# Side-chain swaps in a minibinder against a Thermococcus RNA-binding protein

The target was an RNA-binding protein from Thermococcus.

Target sequence: MVVLVITCPPGREGDAILELEWALKRVRVRGTDWRGVLTAETPMSKEDAIKNLLSFETQALQRVVPLDTIVSADYDAIREEVLKLMKGKEGAFAVRARVRGNKRLSARELEIKLGSEIVEAFGLPVNLSDPDWTVVVEVFGKKAYVGALGRREMMKFEVKE

Starting binder sequence: SYREELEALMAKVEAAKTFKEHDAAFNELLKYVSDNGGFTDEDAKKLYGFRIRYFRMKREAEQ

All structures and outcomes described here were computational predictions, and none was tested by experiment.

## 1. Candidate N27Y

The N27Y variant was predicted to bind the target far worse than the starting sequence, which remained the working design. In the binder's second helix, N27 had formed a hydrogen bond with target K113, whereas the tyrosine variant could not be placed reliably. A large ring may have been a poor substitute for the compact amide.

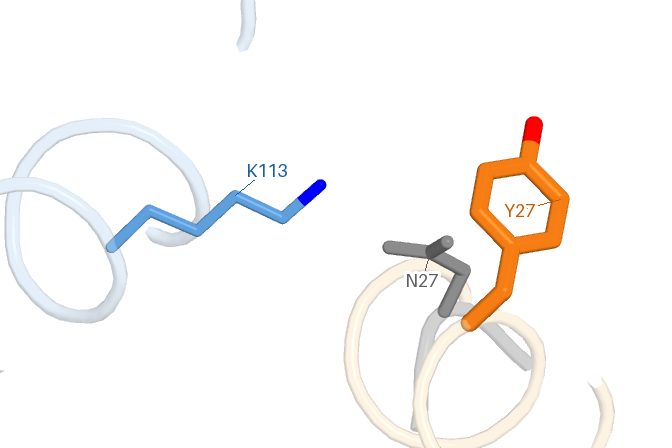
N27Y overlaid on the earlier pose, with the old side chain in gray, the new one in orange and target K113 in blue. In every panel, a dashed line is a polar contact in that particular model; the description keeps to bonds found in a majority of the models.

## 2. Candidate R51F

When the binder underwent R51F, its complex with the target was expected to form far less readily. R51, in the third helix, had rested against target S116, close to the like charge of K113. Phenylalanine removed that charge but left no dependable binding geometry, suggesting that arginine's reach and polarity outweighed any repulsion.

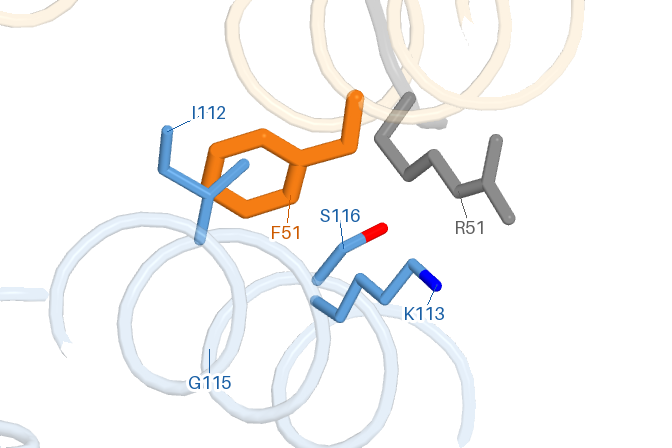
R51F beside target I112, K113, G115 and S116.

## 3. Candidate F39D

After F39D, the computed affinity was about the same, and the swap was not retained. The binder's loop residue F39 had lain against target R108 and I112; aspartate instead formed a salt bridge with R108. The charge pair appeared to compensate for the lost nonpolar contact without adding to it.

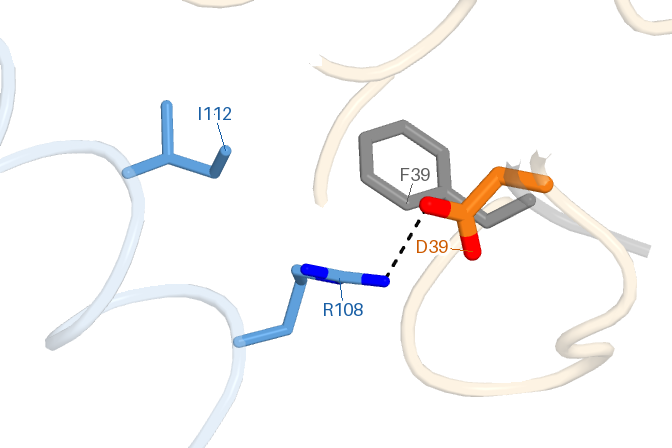
F39D with target R108 and I112.

## 4. Candidate L30Y

The binder with L30Y was expected to bind far less avidly than the working design. From the second helix, L30 had fitted against target E109, I112 and K113. With tyrosine, the arrangement of the complex became uncertain, perhaps because this stretch of target helix left too little room for a longer, rigid side chain.

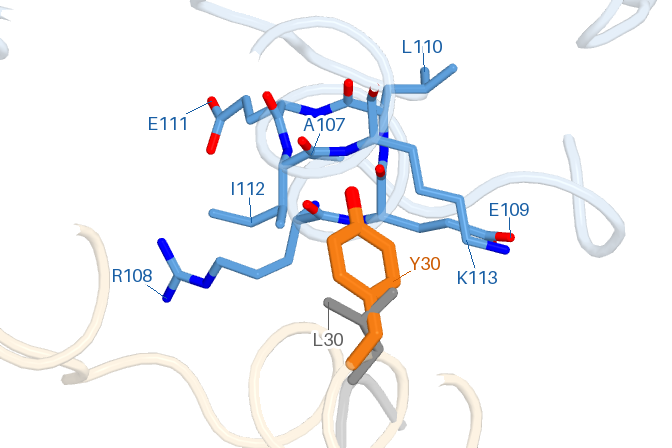
L30Y superimposed on the earlier pose, alongside target residues A107 to K113.

## 5. Candidate S34Q

For S34Q, the prediction was far weaker binding. S34, in the binder's second helix, had made a hydrogen bond to S106 in a target loop, and no trustworthy complex emerged after the swap. Glutamine can also form hydrogen bonds, so its extra length was a likelier problem than its polarity.

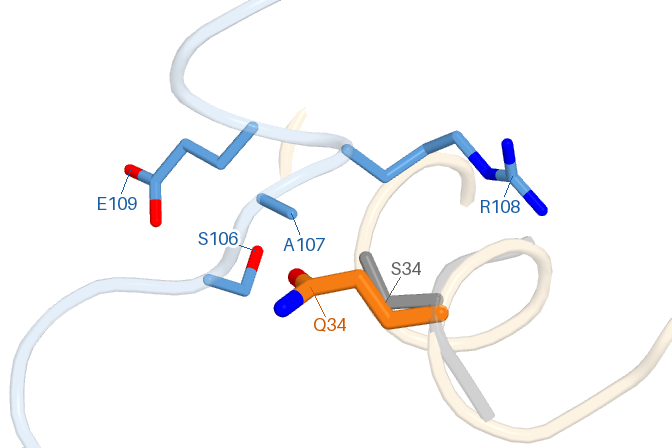
S34Q overlaid on the earlier pose near target S106, A107, R108 and E109.

## 6. Candidate E42K

The E42K variant bound the target far worse in the modelling. E42, in the binder's third helix, had held no stable contact with the target, and the lysine variant had no reliable placement. The contacts therefore did not explain the cost of this charge reversal.

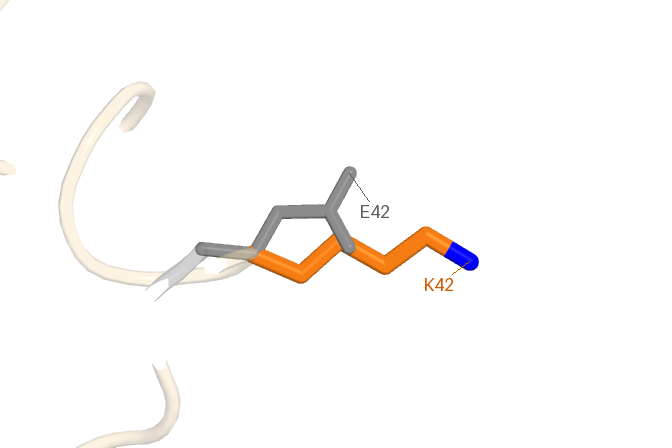
E42K on the earlier pose, with no target residue near enough to be drawn.

## 7. Candidate S34Y

With S34Y in the binder, the complex was predicted to form far less readily. Serine had supplied the hydrogen bond to target S106, while tyrosine, despite retaining a hydroxyl, gave no convincing docked structure. Together with S34Q, this suggested that the position needed a small side chain.

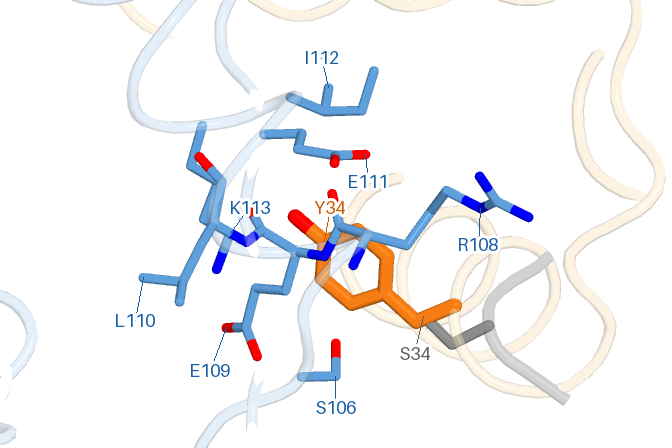
S34Y superimposed on the earlier pose, with target S106 and R108 to K113.

## 8. Candidate A15S+R51F+R59K

After A15S+R51F+R59K, the predicted affinity was lower. Binder A15, in the first helix, and R59, in the third, had lacked persistent target contacts, while R51 had touched target S116. The new complex was poorly defined. The loss was milder than with R51F alone, but the contacts offered no reason, and the two added swaps could not be separated.

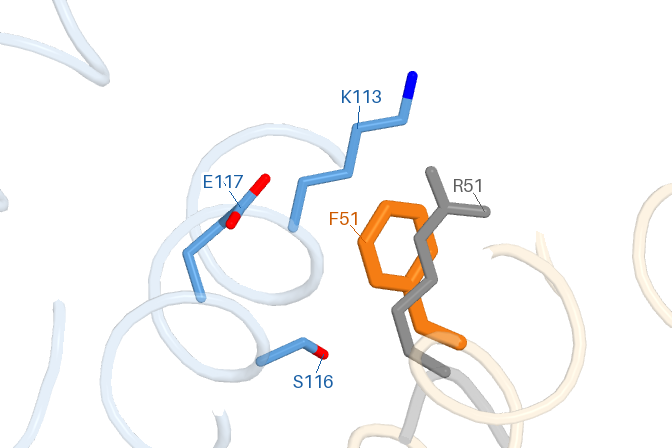
The R51F swap of this candidate, with target K113, S116 and E117.

## 9. Candidate F39Y+L47V+Y48N

The binder carrying F39Y+L47V+Y48N was expected to bind far less avidly than the working design. In its third helix, Y48 had hydrogen-bonded to the backbone of target E111 and lain across I112, G115, S116 and V126. Binder L47 and F39 had also met target I112. The variant could not be positioned with confidence, plausibly because shortening two neighbouring side chains removed much of that surface, although no single swap could be blamed.

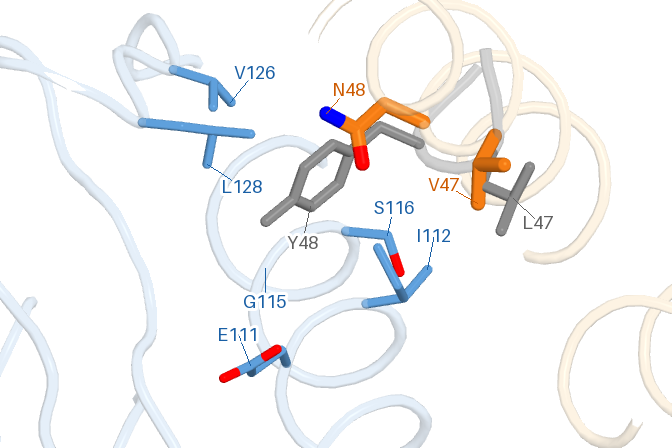
Y48N and L47V overlaid on the earlier pose, with target E111, I112, G115, S116, V126 and L128.

## 10. Candidate L47W

For L47W, the computed verdict was far weaker binding. Binder L47 had made a hydrophobic contact with target I112, and no reliable complex was obtained with tryptophan. Since both side chains are largely nonpolar, the bulk of the double ring was the probable difficulty.

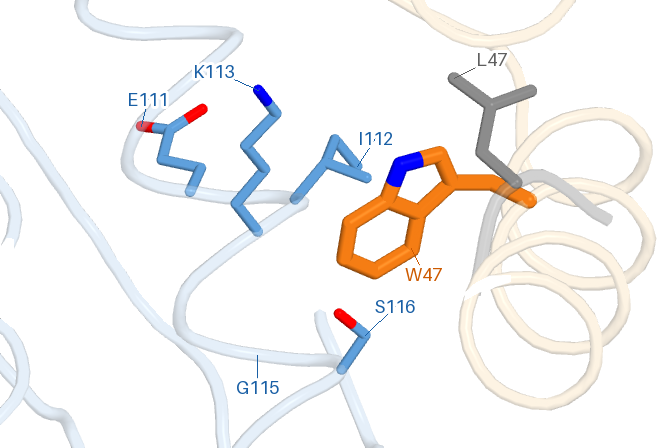
L47W on the earlier pose, beside target E111, I112, K113, G115 and S116.

## 11. Candidate N27W+L47Y+Y48N

The N27W+L47Y+Y48N variant was predicted to bind far worse. It replaced the binder's hydrogen-bond partner for target K113, a leucine touching target I112, and the broadly engaged tyrosine, leaving the binding mode unresolved. Aromatic residues at binder positions 27 and 47 had each fared badly alone, so several swaps may have contributed.

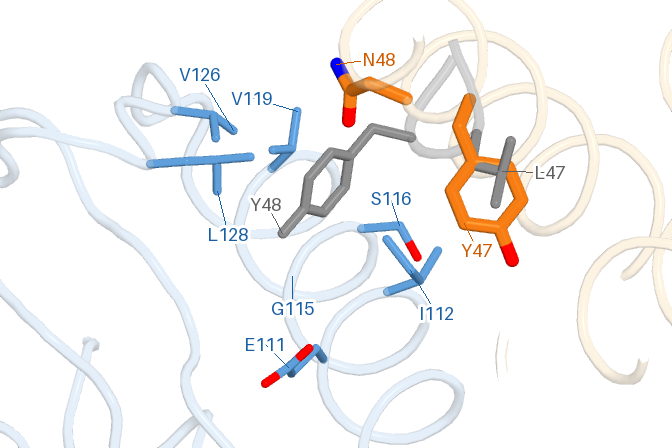
Y48N and L47Y superimposed on the earlier pose, among target residues including E111, I112, S116 and V126.

## 12. Candidate S1M+R51H+R53I

When the binder underwent S1M+R51H+R53I, the complex was expected to form far less readily, and the starting sequence stayed the working design. Neither the binder's terminal S1 nor R53, in its third helix, had consistently touched the target, and the variant's placement was unreliable. Loss of R51, which had met target S116, was a plausible cause given R51F, though it was not isolated here.

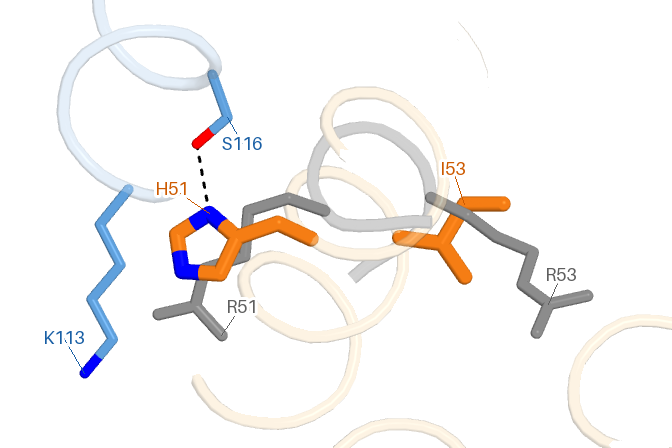
R51H and R53I, shown with target K113 and S116.

## 13. Candidate F26W

After F26W, the predicted affinity was higher, and this candidate became the working design. In the binder's second helix, tryptophan leaned on target I112 as phenylalanine had, but the surrounding contacts shifted. Binder V33 gained contact with target I112, binder F39 reached target L128, and the hydrogen bond from binder S34 moved from target S106 to E109. Meanwhile, binder N27 and L30 lost their contacts with target K113. The larger ring may have helped by reseating the binder around the hydrophobic I112.

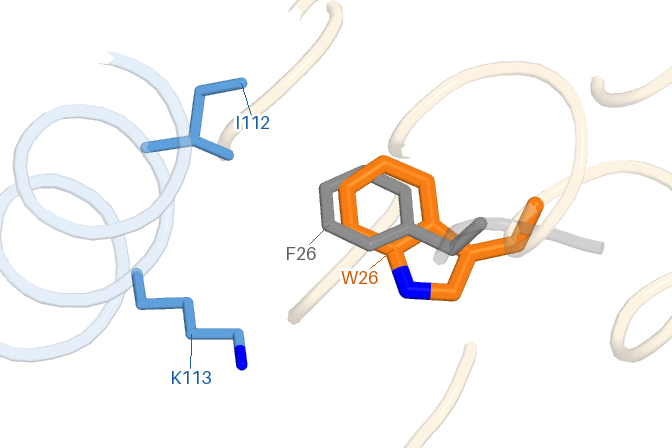
F26W next to target I112 and K113.

## 14. Candidate F55K

The binder with F55K was expected to bind far more avidly than the working design, and the swap was carried forward with F26W. F55, in the third helix, had touched target S116, E117 and E120 in the starting complex but had no lasting contact once F26W was present. Lysine formed salt bridges with both E117 and E120, while binder R51 ceased to lie against E117. The gain probably came from offering a positive charge to two glutamates on neighbouring turns of the target helix.

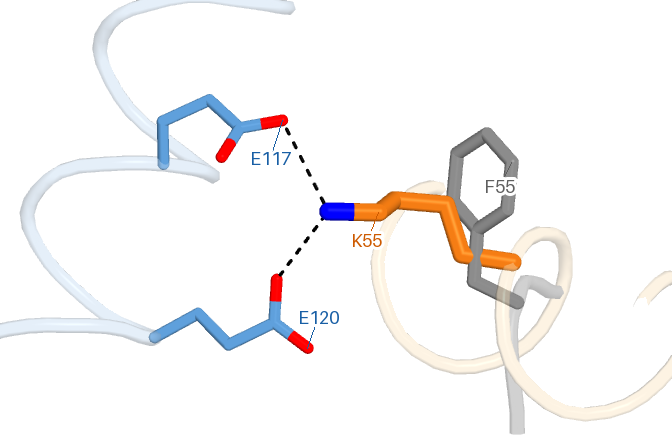
F55K with target E117 and E120.

## 15. Candidate V33W

For V33W, the prediction was far weaker binding, and the swap was set aside. Both valine and tryptophan, at this position in the binder's second helix, contacted target R108 and I112. The unchanged partners did not explain the loss, though the much larger ring may have fitted them awkwardly.

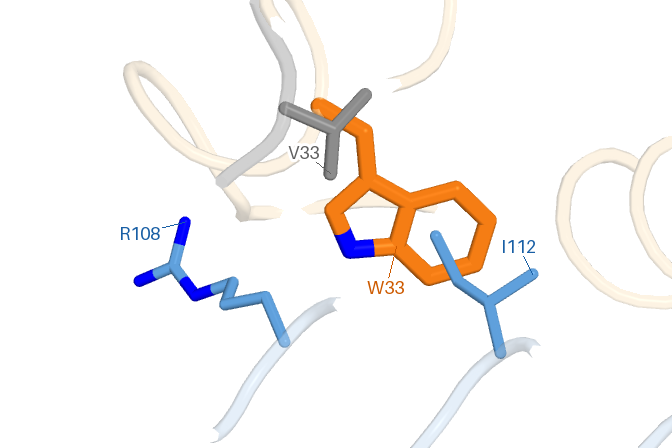
V33W beside target R108 and I112.

## 16. Candidate E7N+V33I+Y54H

The E7N+V33I+Y54H variant was predicted to bind better, and all three swaps entered the working design. Binder I33 kept valine's contacts with target R108 and I112. Binder positions 7 and 54, in the first and third helices, had no regular target contact before or after. Isoleucine's extra carbon might have improved the fit where tryptophan was too large, but the benefit could be assigned only to the combination.

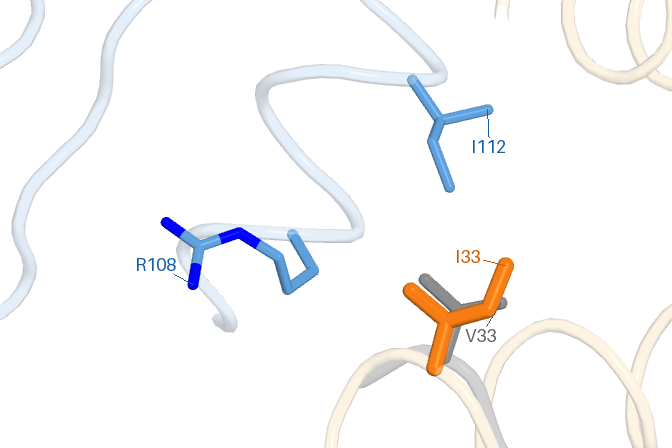
The V33I swap of this candidate, with target R108 and I112.

## 17. Candidate L30Q+S34T+L47F

With L30Q+S34T+L47F, the complex was expected to form far less readily, and the working design was kept. Binder L30 had rested on target E109 and I112, whereas glutamine only grazed K113. Binder S34 had by then regained its hydrogen bond to target S106, but threonine merely brushed S106 and R108. Binder F47 preserved leucine's contact with target I112, while binder F39 lost its own. Thinner coverage of I112 and the missing hydrogen bond offered a likely joint explanation.

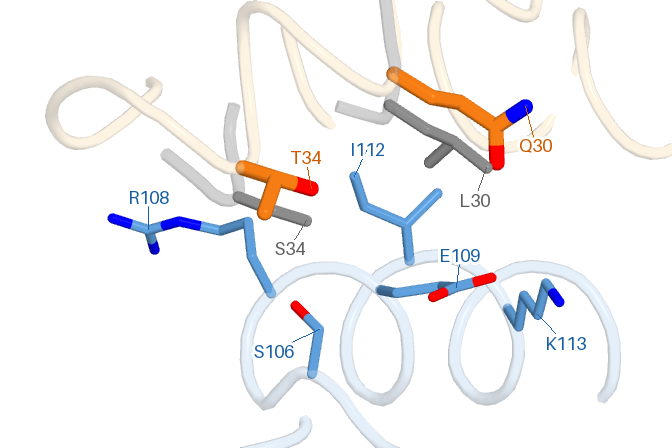
S34T and L30Q, with target S106, R108, E109, I112 and K113.

## The final design and the target's preferences

The best design overall was candidate 16, which carried E7N+F26W+V33I+Y54H+F55K. It was predicted to bind far better than the start, with a confidently modelled interface.

Final binder sequence: SYREELNALMAKVEAAKTFKEHDAAWNELLKYISDNGGFTDEDAKKLYGFRIRHKRMKREAEQ

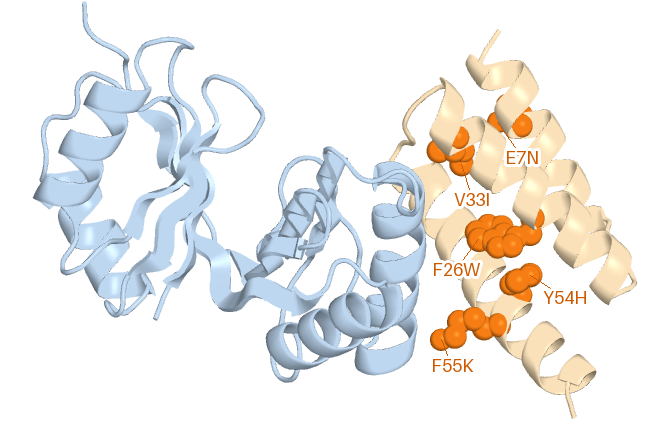
The whole final complex, with the target in pale blue, the binder in pale orange and the side chains that differ from the start as orange spheres.

The predictions favored a binder that surrounded target I112 with well-fitted hydrophobic side chains: leucine at positions 30 and 47, a compact branched residue at 33, and tyrosine at 48, which also reached target F93, G115, S116, V119 and V126. Binder F39 joined this cluster, although aspartate served about equally in the starting design. Tryptophan was preferred at position 26, perhaps indirectly, since it was not among the final contacts. Binder D41, A44 and K45 extended the interface along the target loop from V126 to L128.

Opposite the acidic part of the target helix, the predictions favored long, positively charged side chains. Lysine at binder position 55 paired with target E117 and E120 and gave the largest gain, despite lying near target R79. Binder R51 finally formed a salt bridge with target E117 and hydrogen bonds to Y75, S116 and the K113 backbone, while binder I52 lay against target E120. Near target S106, a small serine was the best residue examined at binder position 34.

The predictions argued against aromatic residues at binder positions 27, 30, 33, 47 and 51, against enlarging S34, and against E42K, whose cost remained unexplained. Y48N appeared only in combinations, both of which fared badly. Overall, they favored side chains sized to fit around target I112, together with positive charge facing E117 and E120.